Substitutions in a nanobody against PilT

The target is the twitching motility protein PilT from Eubacteriales.

Target sequence: MVGIICGQKGKGKTKFLLEQANEAAEKSNGSVVYLDKSSKHMFELNNKIRLINMKEYPIDSYDGVVGFISGLLSGNHDIDNVFFDNFLKVAGVEDDTSKISDFISVLDKVGGSDVKFTVCICLDKSELPDDVLDKITVAC

Starting nanobody, numbered sequentially rather than by an antibody scheme: QLQLVESGGGLVQAGGSMRLSCAASRNIDKIYMGWHRQAPGKQRELVAKIGSDETGYADSVKGRFTISRDNTKNTVYLQMNSLKVEDTAVYYCAAEEPLIIKEYWGQGTQVTVSS

A model of the two together, with the target as the first chain:
């Protein structure tokens, strides 16, 4: 299952992502993971949330992100929520929005029925592919 | 298994300085390390955290506390300057493996700041 928080830079996506992550940590019986390109939000997140700074890993591609998430989930069976800030930047696809549909589809497959993904995409709703519009939970 | 042992706590006057140490039982090169504290009657709170290239601090200690690590000694430090009575707490060292979601805790060391 994949939910999208979309909007252009500076439109408040991260605030919604942090709020949803903290809510999930309060309600979840499993583990909650927050993926970001820095650790700057570590004091805005519930202490139970595992913040992972993606910059500490040599990940600069779509395939690299998919492999990283697959490995993370395979090693940690209790993960039930993954929050993903700066999605396009971490995946190295800021300049190629044609990859968004495929990536959302792959995340949904990797998570199956057990893991919910919530991803921030730094694009206006009008810039997203039609086939992911029904996954948008917040448009800023 | 990872065991953590804190040391360096004690009594200090307000405005003073103190350095806490946390010795780890094995290599900590790829482990996220942190300091938490618990004041009497309060919940445990994150004070400072250190990864490979980043550090972070609670607003209440920013500019006064510095976290550092010496991987050759498997040790993490918390340098505490300009101490206030409000900094009085038991300080705990914590370790988080980033890709294995598991936490390790020390037994704690008491820091008491007198006015």
């Amino acid at each position: 299952m994949v939910g999208i928080i979309c909007g252009q830079k500076g439109k408040g996506k991260t605030k919604f992502l942090l709020e949803q992550a903290n809510e999930a940590a309060e309600k979840s019986n499993g583990s909650v993971v927050y993926l970001d390109k820095s650790s700057k939000h570590m004091f805005e997140l519930n202490n139970k949330i595992r913040l992972i700074n993606m910059k500490e890993y040599p990940i600069d591609s779509y395939d690299g992100v998919v492999g990283f998430i697959s490995g993370l989930l395979s090693g940690n069976h209790d993960i039930d929520n993954v929050f993903f800030d700066n999605f396009l930047k971490v995946a190295g696809v800021e300049d190629d929005t044609s990859k968004i549909s495929d990536f959302i589809s792959v995340l949904d497959k990797v998570g199956g029925s057990d893991v919910k993904f919530t991803v921030c995409i730094c694009l206006d709703k009008s810039e997203l592919p039609d086939d992911v519009l029904d996954k948008i939970t917040v448009a800023c | 298994q990872l065991q953590l042992v804190e040391s360096g706590g004690g009594l200090v006057q307000a405005g003073g300085s103190m350095r806490l140490s946390c010795a780890a039982s094995r290599n900590i090169d790829k482990i996220y390390m942190g300091w938490h504290r618990q004041a009497p009657g309060k919940q445990r709170e994150l004070v400072a955290k250190i990864g490979s290239d980043e550090t972070g601090y609670a607003d209440s200690v920013k500019g006064r506390f510095t976290i550092s690590r010496d991987n050759t000694k498997n040790t993490v430090y918390l340098q505490m300057n300009s101490l206030k009575v409000e900094d009085t707490a038991v300080y705990y060292c914590a370790a988080e493996e980033p890709l294995i979601i598991k936490e390790y805790w020390g037994q704690g060391t008491q820091v008491t700041v007198s006015s």

Every structure and every verdict on binding here comes from prediction, not from measurement.

Trial 1 changes Ile100 to Leu in the nanobody's CDR3 loop, where the isoleucine only grazes target Arg50 and Asn76. The calculation finds little difference, so the starting design is kept. Leucine also just brushes Asn76, while neighboring loop residues gain some contacts and lose others. Exchanging similar side chains at the edge of an interface probably leaves little to gain or lose.

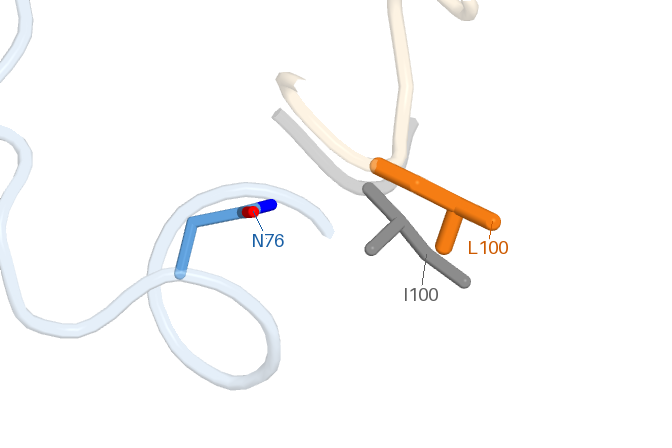
Ile100 to Leu beside target Asn76, with the old side chain in gray, the new one in orange and the target in blue. Here and below, any dashes link polar atoms that lie close in one sampled model; a bond that most other predictions lack is treated as absent in the text.

Trial 2 makes two substitutions in CDR2, Gly51 to His and Tyr57 to Arg. The glycine has no lasting contact with the target, and the tyrosine lightly touches target Phe43. The pair is expected to help, and both are carried forward. His51 hydrogen-bonds to target Ser39 and Glu56 and rests against Ser39 and Met42, whereas Arg57 stays marginal. Binder Lys30 also settles against target Glu56 and Tyr57, and binder Tyr32 against Met42. The broader interface may explain the gain, but neither substitution can take the credit alone.

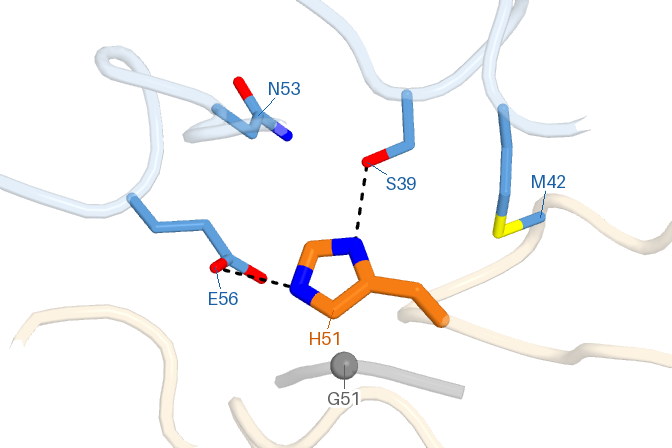
Gly51 to His, with target Ser39, Met42, Asn53 and Glu56.

Trial 3 changes Glu96 to Tyr in CDR3. The glutamate lies against target Arg50 and forms a salt bridge with it. The calculation disfavors this relative to the best design so far, and Glu96 stays. Tyrosine still meets Arg50 but cannot pair with its charge. Binder Glu103 takes over the salt bridge, yet the backbone hydrogen bonds from binder Glu97 to Arg50 and from binder Ile101 to target Asn76 disappear. A bulky, neutral ring may suit this spot less well than an acid.

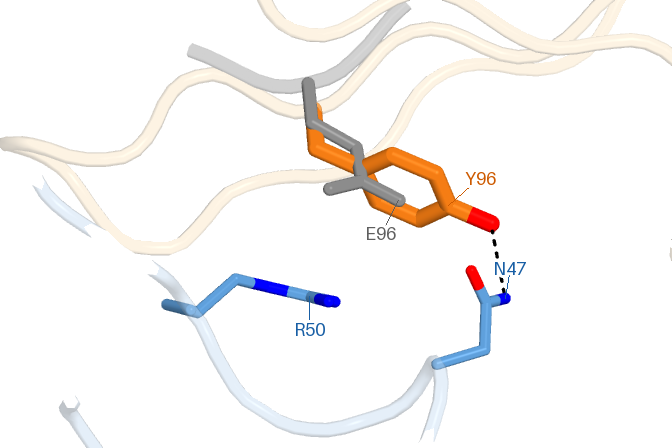
Glu96 to Tyr, with target Asn47 and Arg50.

Trial 4 tries Ile100 to Tyr, again replacing the binder isoleucine that skims target Arg50 and Asn76. Predicted binding is about the same, and the substitution is not kept. Tyr100 makes a backbone hydrogen bond to Arg50, but the ring itself appears to add nothing useful.

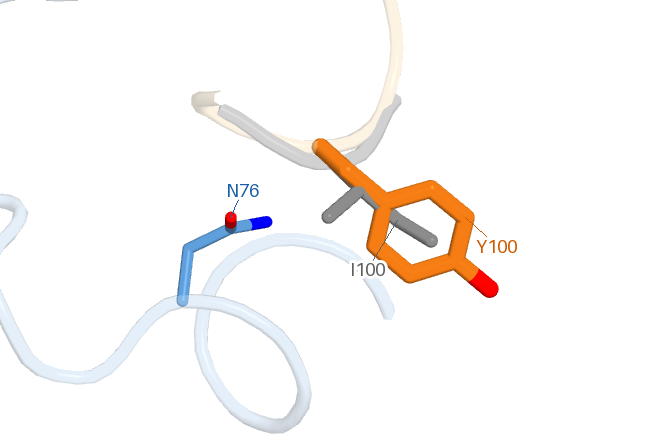
Ile100 to Tyr, with target Asn76.

Trial 5 changes Glu103 to Asp in CDR3. In the best design so far, this glutamate has no stable partner on the target. The substitution is favored by the calculation and is carried forward. Asp103 forms a salt bridge with target Arg50. Aspartate has the same charge on a side chain one carbon shorter, so the likely advantage is a better placed, less mobile carboxylate.

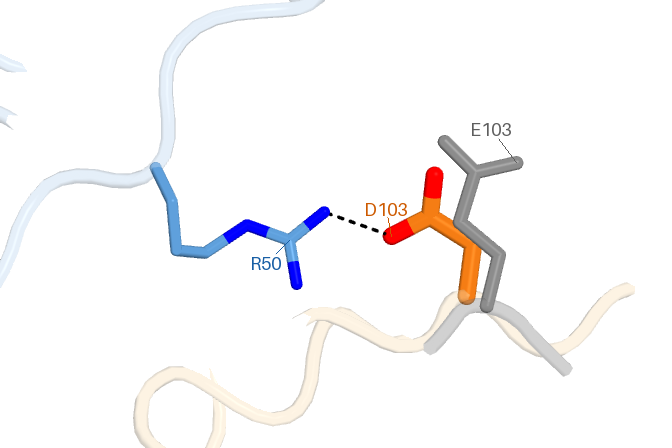
Glu103 to Asp, with target Arg50.

Trial 6 changes Lys49 to Val in CDR2, where the lysine lies against target Met42 and Phe43. This is expected to hurt badly, and Lys49 stays. Valine still touches both residues, but binder Lys30 loses its packing against target Glu56, His51 its hydrogen bond to Glu56, and Tyr32 its packing against target Ser39. New hydrogen bonds to the target backbone at Asn53 and Ser39 do not compensate. Lysine offers a long, flexible hydrocarbon stem as well as a charge, and a short, branched replacement may seat the surrounding surface differently.

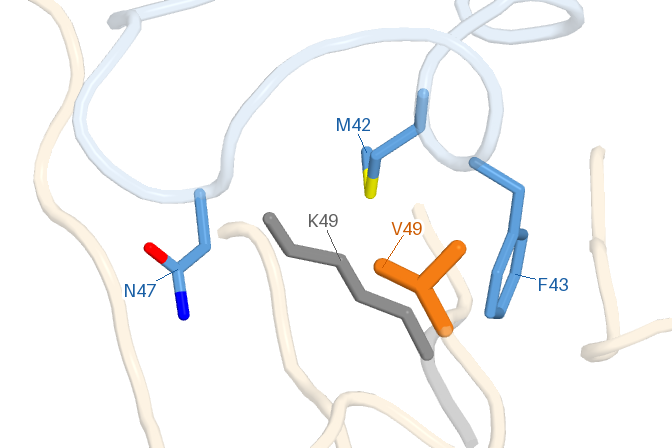
Lys49 to Val, with target Met42, Phe43 and Asn47.

Trial 7 changes Pro98 to Ser in CDR3. The proline makes only glancing contact with target Arg50, Leu51, Ile52 and Tyr57. The calculation has no clear preference, so proline remains. Serine leans on Arg50 and hydrogen-bonds to the backbone of Leu51, but binder Glu97 and Leu99 lose backbone hydrogen bonds to the target, and Leu99 leaves Ile52. The gains and losses plausibly cancel.

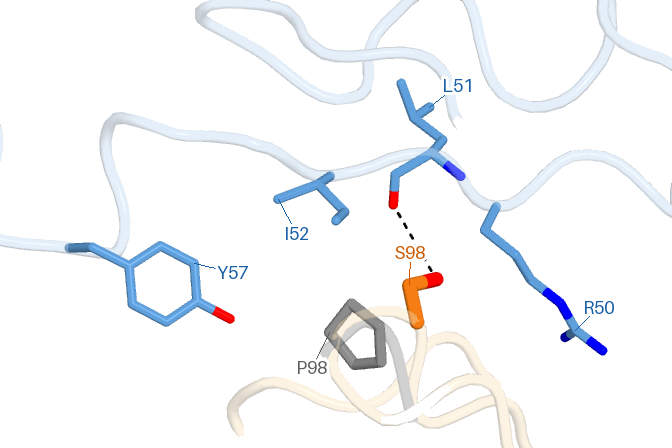
Pro98 to Ser, with target Arg50, Leu51, Ile52 and Tyr57.

Trial 8 combines Ile100 to Thr with Ile101 to Arg. Binder Ile100 hardly reaches target Asn76, while Ile101 nestles among target Ser31, Arg50, Asn76 and Ile79. The pair is disfavored by the calculation and dropped. Thr100 makes a backbone hydrogen bond to Arg50, and Arg101 trades the isoleucine's packing for a hydrogen bond to Ser31 and a salt bridge with target Asp78. Binder Glu97 loses its backbone bond to Arg50. New polar contacts must repay the cost of shedding water, and these may not, although the effects of the two substitutions cannot be separated.

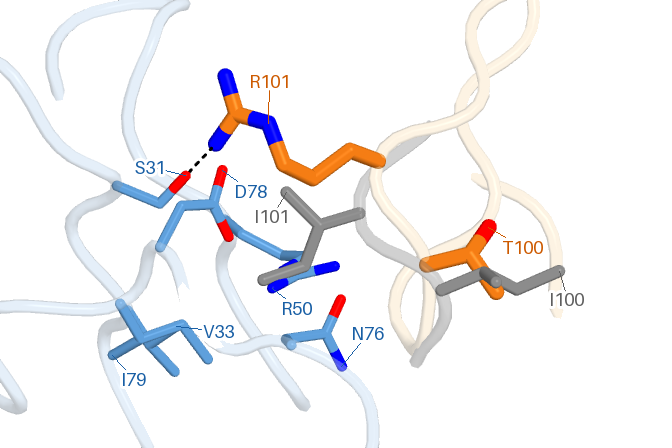
Ile100 to Thr and Ile101 to Arg, with target Ser31, Val33, Arg50, Asn76, Asp78 and Ile79.

Trial 9 changes binder Ile101 to Gly, removing the side chain that sits among target Ser31, Arg50, Asn76 and Ile79. This is expected neither to help nor to hurt, and isoleucine is retained. Glycine only grazes Arg50, and the binder loses the Asp103 salt bridge and backbone bonds from Glu97 and Leu99. In return, binder Lys30 bonds to the backbone of target Glu56 and binder Pro98 meets Arg50. The contacts do not readily explain why so much loss is tolerated.

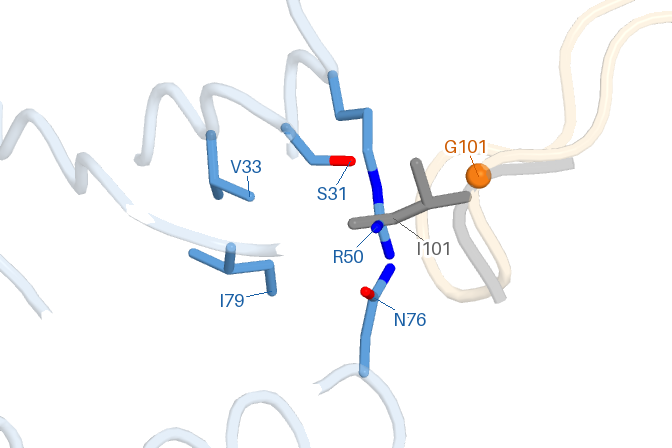
Ile101 to Gly, with target Ser31, Val33, Arg50, Asn76 and Ile79.

Trial 10 changes His51 to Ala in CDR2. The histidine touches and hydrogen-bonds to target Ser39 and Glu56. The prediction hardly moves, and His51 stays. Alanine has only faint contact with Ser39 and Met42, but binder Tyr32 now bonds to Ser39, Asp53 to its backbone, and Ser52 to Glu56. Neighbors seem able to satisfy the same target groups, which cautions against crediting histidine alone for trial 2.

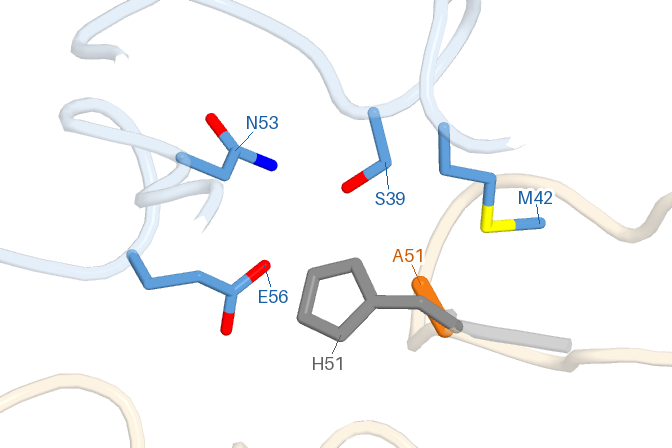
His51 to Ala, with target Ser39, Met42, Asn53 and Glu56.

Trial 11 changes Thr55 to Leu in CDR2, where the threonine just reaches target Met42. The calculation is indifferent, and the substitution is set aside. Leucine engages Met42 no more than threonine does. A more hydrophobic side chain presumably helps only where the backbone points it at something it can bury.

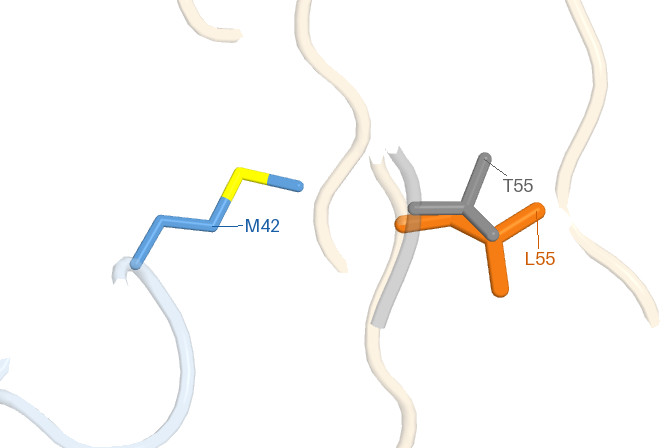
Thr55 to Leu, with target Met42.

Trial 12 returns to Glu96 to Tyr, now in a binder that carries Asp103. Here the glutamate only brushes target Asn47 and Arg50. Once more the substitution is expected to hurt, and it is not kept. Tyrosine lies against Arg50 and hydrogen-bonds to the backbone of target Leu51, but binder Glu97 loses its backbone bond to Arg50 and Ile101 leaves target Ser31. Glu96 has no salt bridge to lose this time, so a disturbed loop or less negative charge near Arg50 better fits both trials.

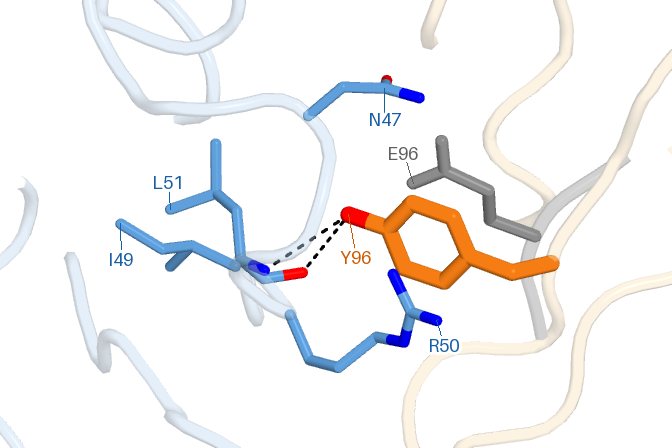
Glu96 to Tyr, with target Asn47, Ile49, Arg50 and Leu51.

Trial 13 pairs Gly56 to Trp with Ala58 to Met in CDR2. The glycine skims target Met42 and Phe43, and the alanine sits against Phe43. The calculation strongly disfavors the pair, and both are discarded. Trp56 reaches Phe43, but Met58 finds no steady contact, and binder Leu46 and Lys49 both lose their hold on that ring. The added bulk probably disrupts an existing fit, though either substitution, or both, could be responsible.

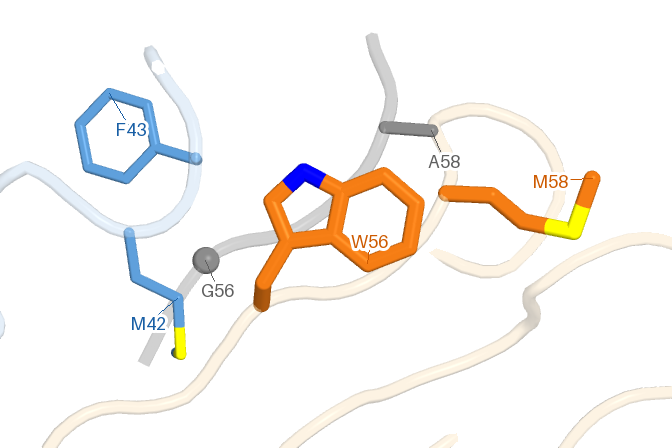
Gly56 to Trp and Ala58 to Met, with target Met42 and Phe43.

Trial 14 changes binder Pro98 to Asn, replacing the proline that lightly touches target Arg50, Leu51, Ile52 and Tyr57. This is expected to help, and it joins the best design so far. Asn98 rests on Arg50 and hydrogen-bonds both to it and to the backbone of Leu51. Binder Tyr32 trades packing for a hydrogen bond at target Ser39, while Glu97 loses its backbone bond to Arg50 and Leu99 leaves Ile52. Serine here also reaches Leu51, without benefit, so the difference may lie in an amide that can donate to that backbone while accepting from the arginine.

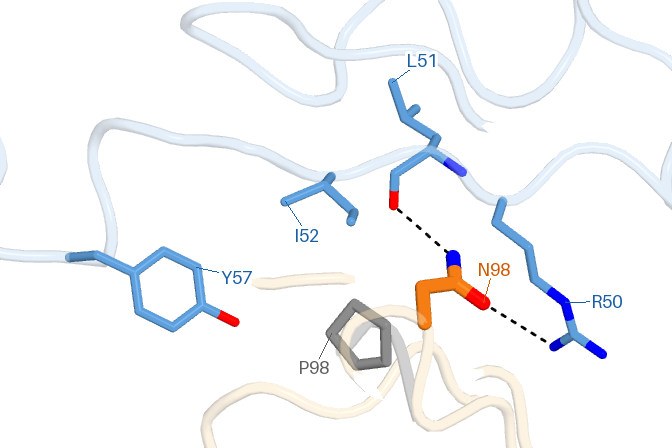
Pro98 to Asn, with target Arg50, Leu51, Ile52 and Tyr57.

Trial 15 combines Glu54 to Gly with Asn98 to Asp. Binder Glu54 lies against target Ser39 and Lys40, and Asn98 links target Arg50 and Leu51. Together they are expected to hurt a great deal, and neither is kept. Gly54 merely grazes target Met42, while Asp98 gives up the asparagine's bonds to touch target Ile52 and hydrogen-bond to target Tyr57. Binder Lys30 loses that tyrosine, and Lys49 its bond to target Asn47. Aspartate's charged side chain cannot donate a hydrogen bond, and glycine removes packing and a charge beside Lys40, so either could contribute.

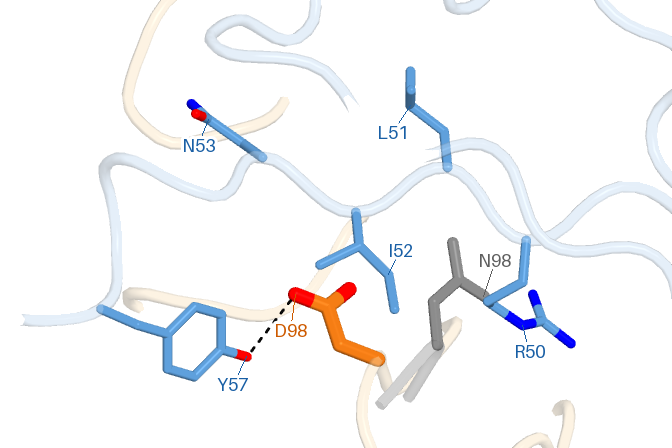
Asn98 to Asp, with target Arg50, Leu51, Ile52, Asn53 and Tyr57.

Trial 16 changes binder Ile101 to Met, at the position surrounded by target Ser31, Arg50, Asn76 and Ile79. The two designs come out about level in the calculation, and isoleucine stays. Methionine keeps the packing against Arg50, Asn76 and Ile79 and adds a backbone hydrogen bond to Arg50, apparently doing much the same job.

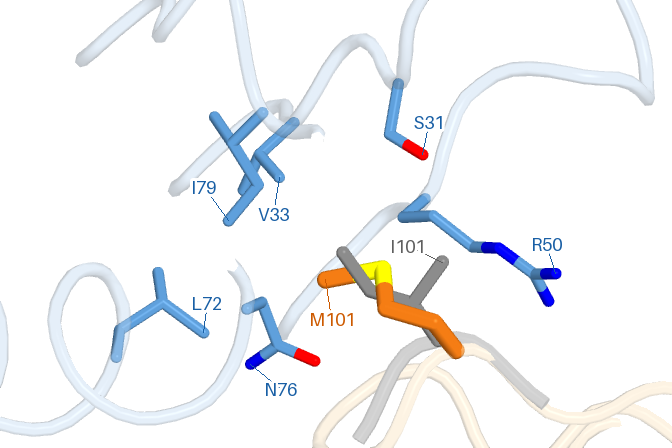
Ile101 to Met, with target Ser31, Val33, Arg50, Leu72, Asn76 and Ile79.

The best design overall is the one from trial 14, carrying Gly51 to His, Tyr57 to Arg, Pro98 to Asn and Glu103 to Asp. The calculation favors it over the start by a large margin, and its interface is predicted with confidence.

Final nanobody: QLQLVESGGGLVQAGGSMRLSCAASRNIDKIYMGWHRQAPGKQRELVAKIHSDETGRADSVKGRFTISRDNTKNTVYLQMNSLKVEDTAVYYCAAEENLIIKDYWGQGTQVTVSS

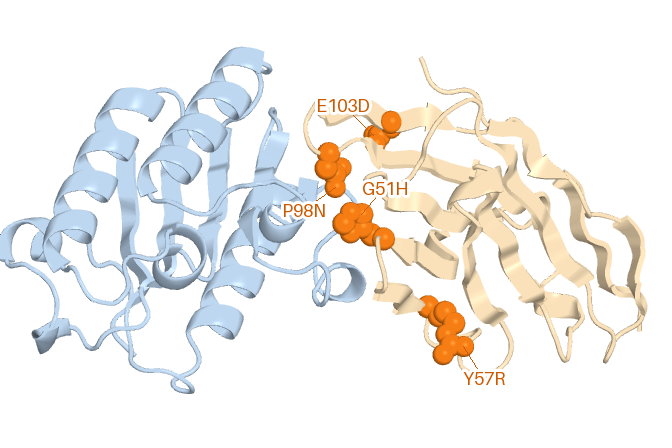
The final complex, with the target in pale blue, the binder in pale orange and the side chains that differ from the start as orange spheres.

The predictions favor a binder that meets target Arg50 with short, well placed polar side chains in CDR3: aspartate at 103 for a salt bridge, and asparagine at 98 to link Arg50 with the backbone of target Leu51. Nearby, they prefer glutamate to tyrosine at 96. Binder Leu99 supplies hydrophobic contact with target Tyr57 and Phe68, though no trial replaces it. Position 100 tolerates leucine or tyrosine, and 101 methionine or even glycine, but threonine and arginine together at these positions are disfavored.

Around target Met42 and Phe43, the predictions favor keeping the binder's long Lys49, with Leu46 also against the ring and small residues at 56 and 58. Binder Lys30, Tyr32, His51 and Glu54 cover the polar surface around target Ser39, Lys40 and Glu56, where the histidine appears replaceable. Binder Arg57 arrives with a favored pair, but its own role is unresolved. The changes most worth avoiding, by predicted cost, are valine at 49, bulky residues at 56 and 58 together, and glycine at 54 combined with aspartate at 98.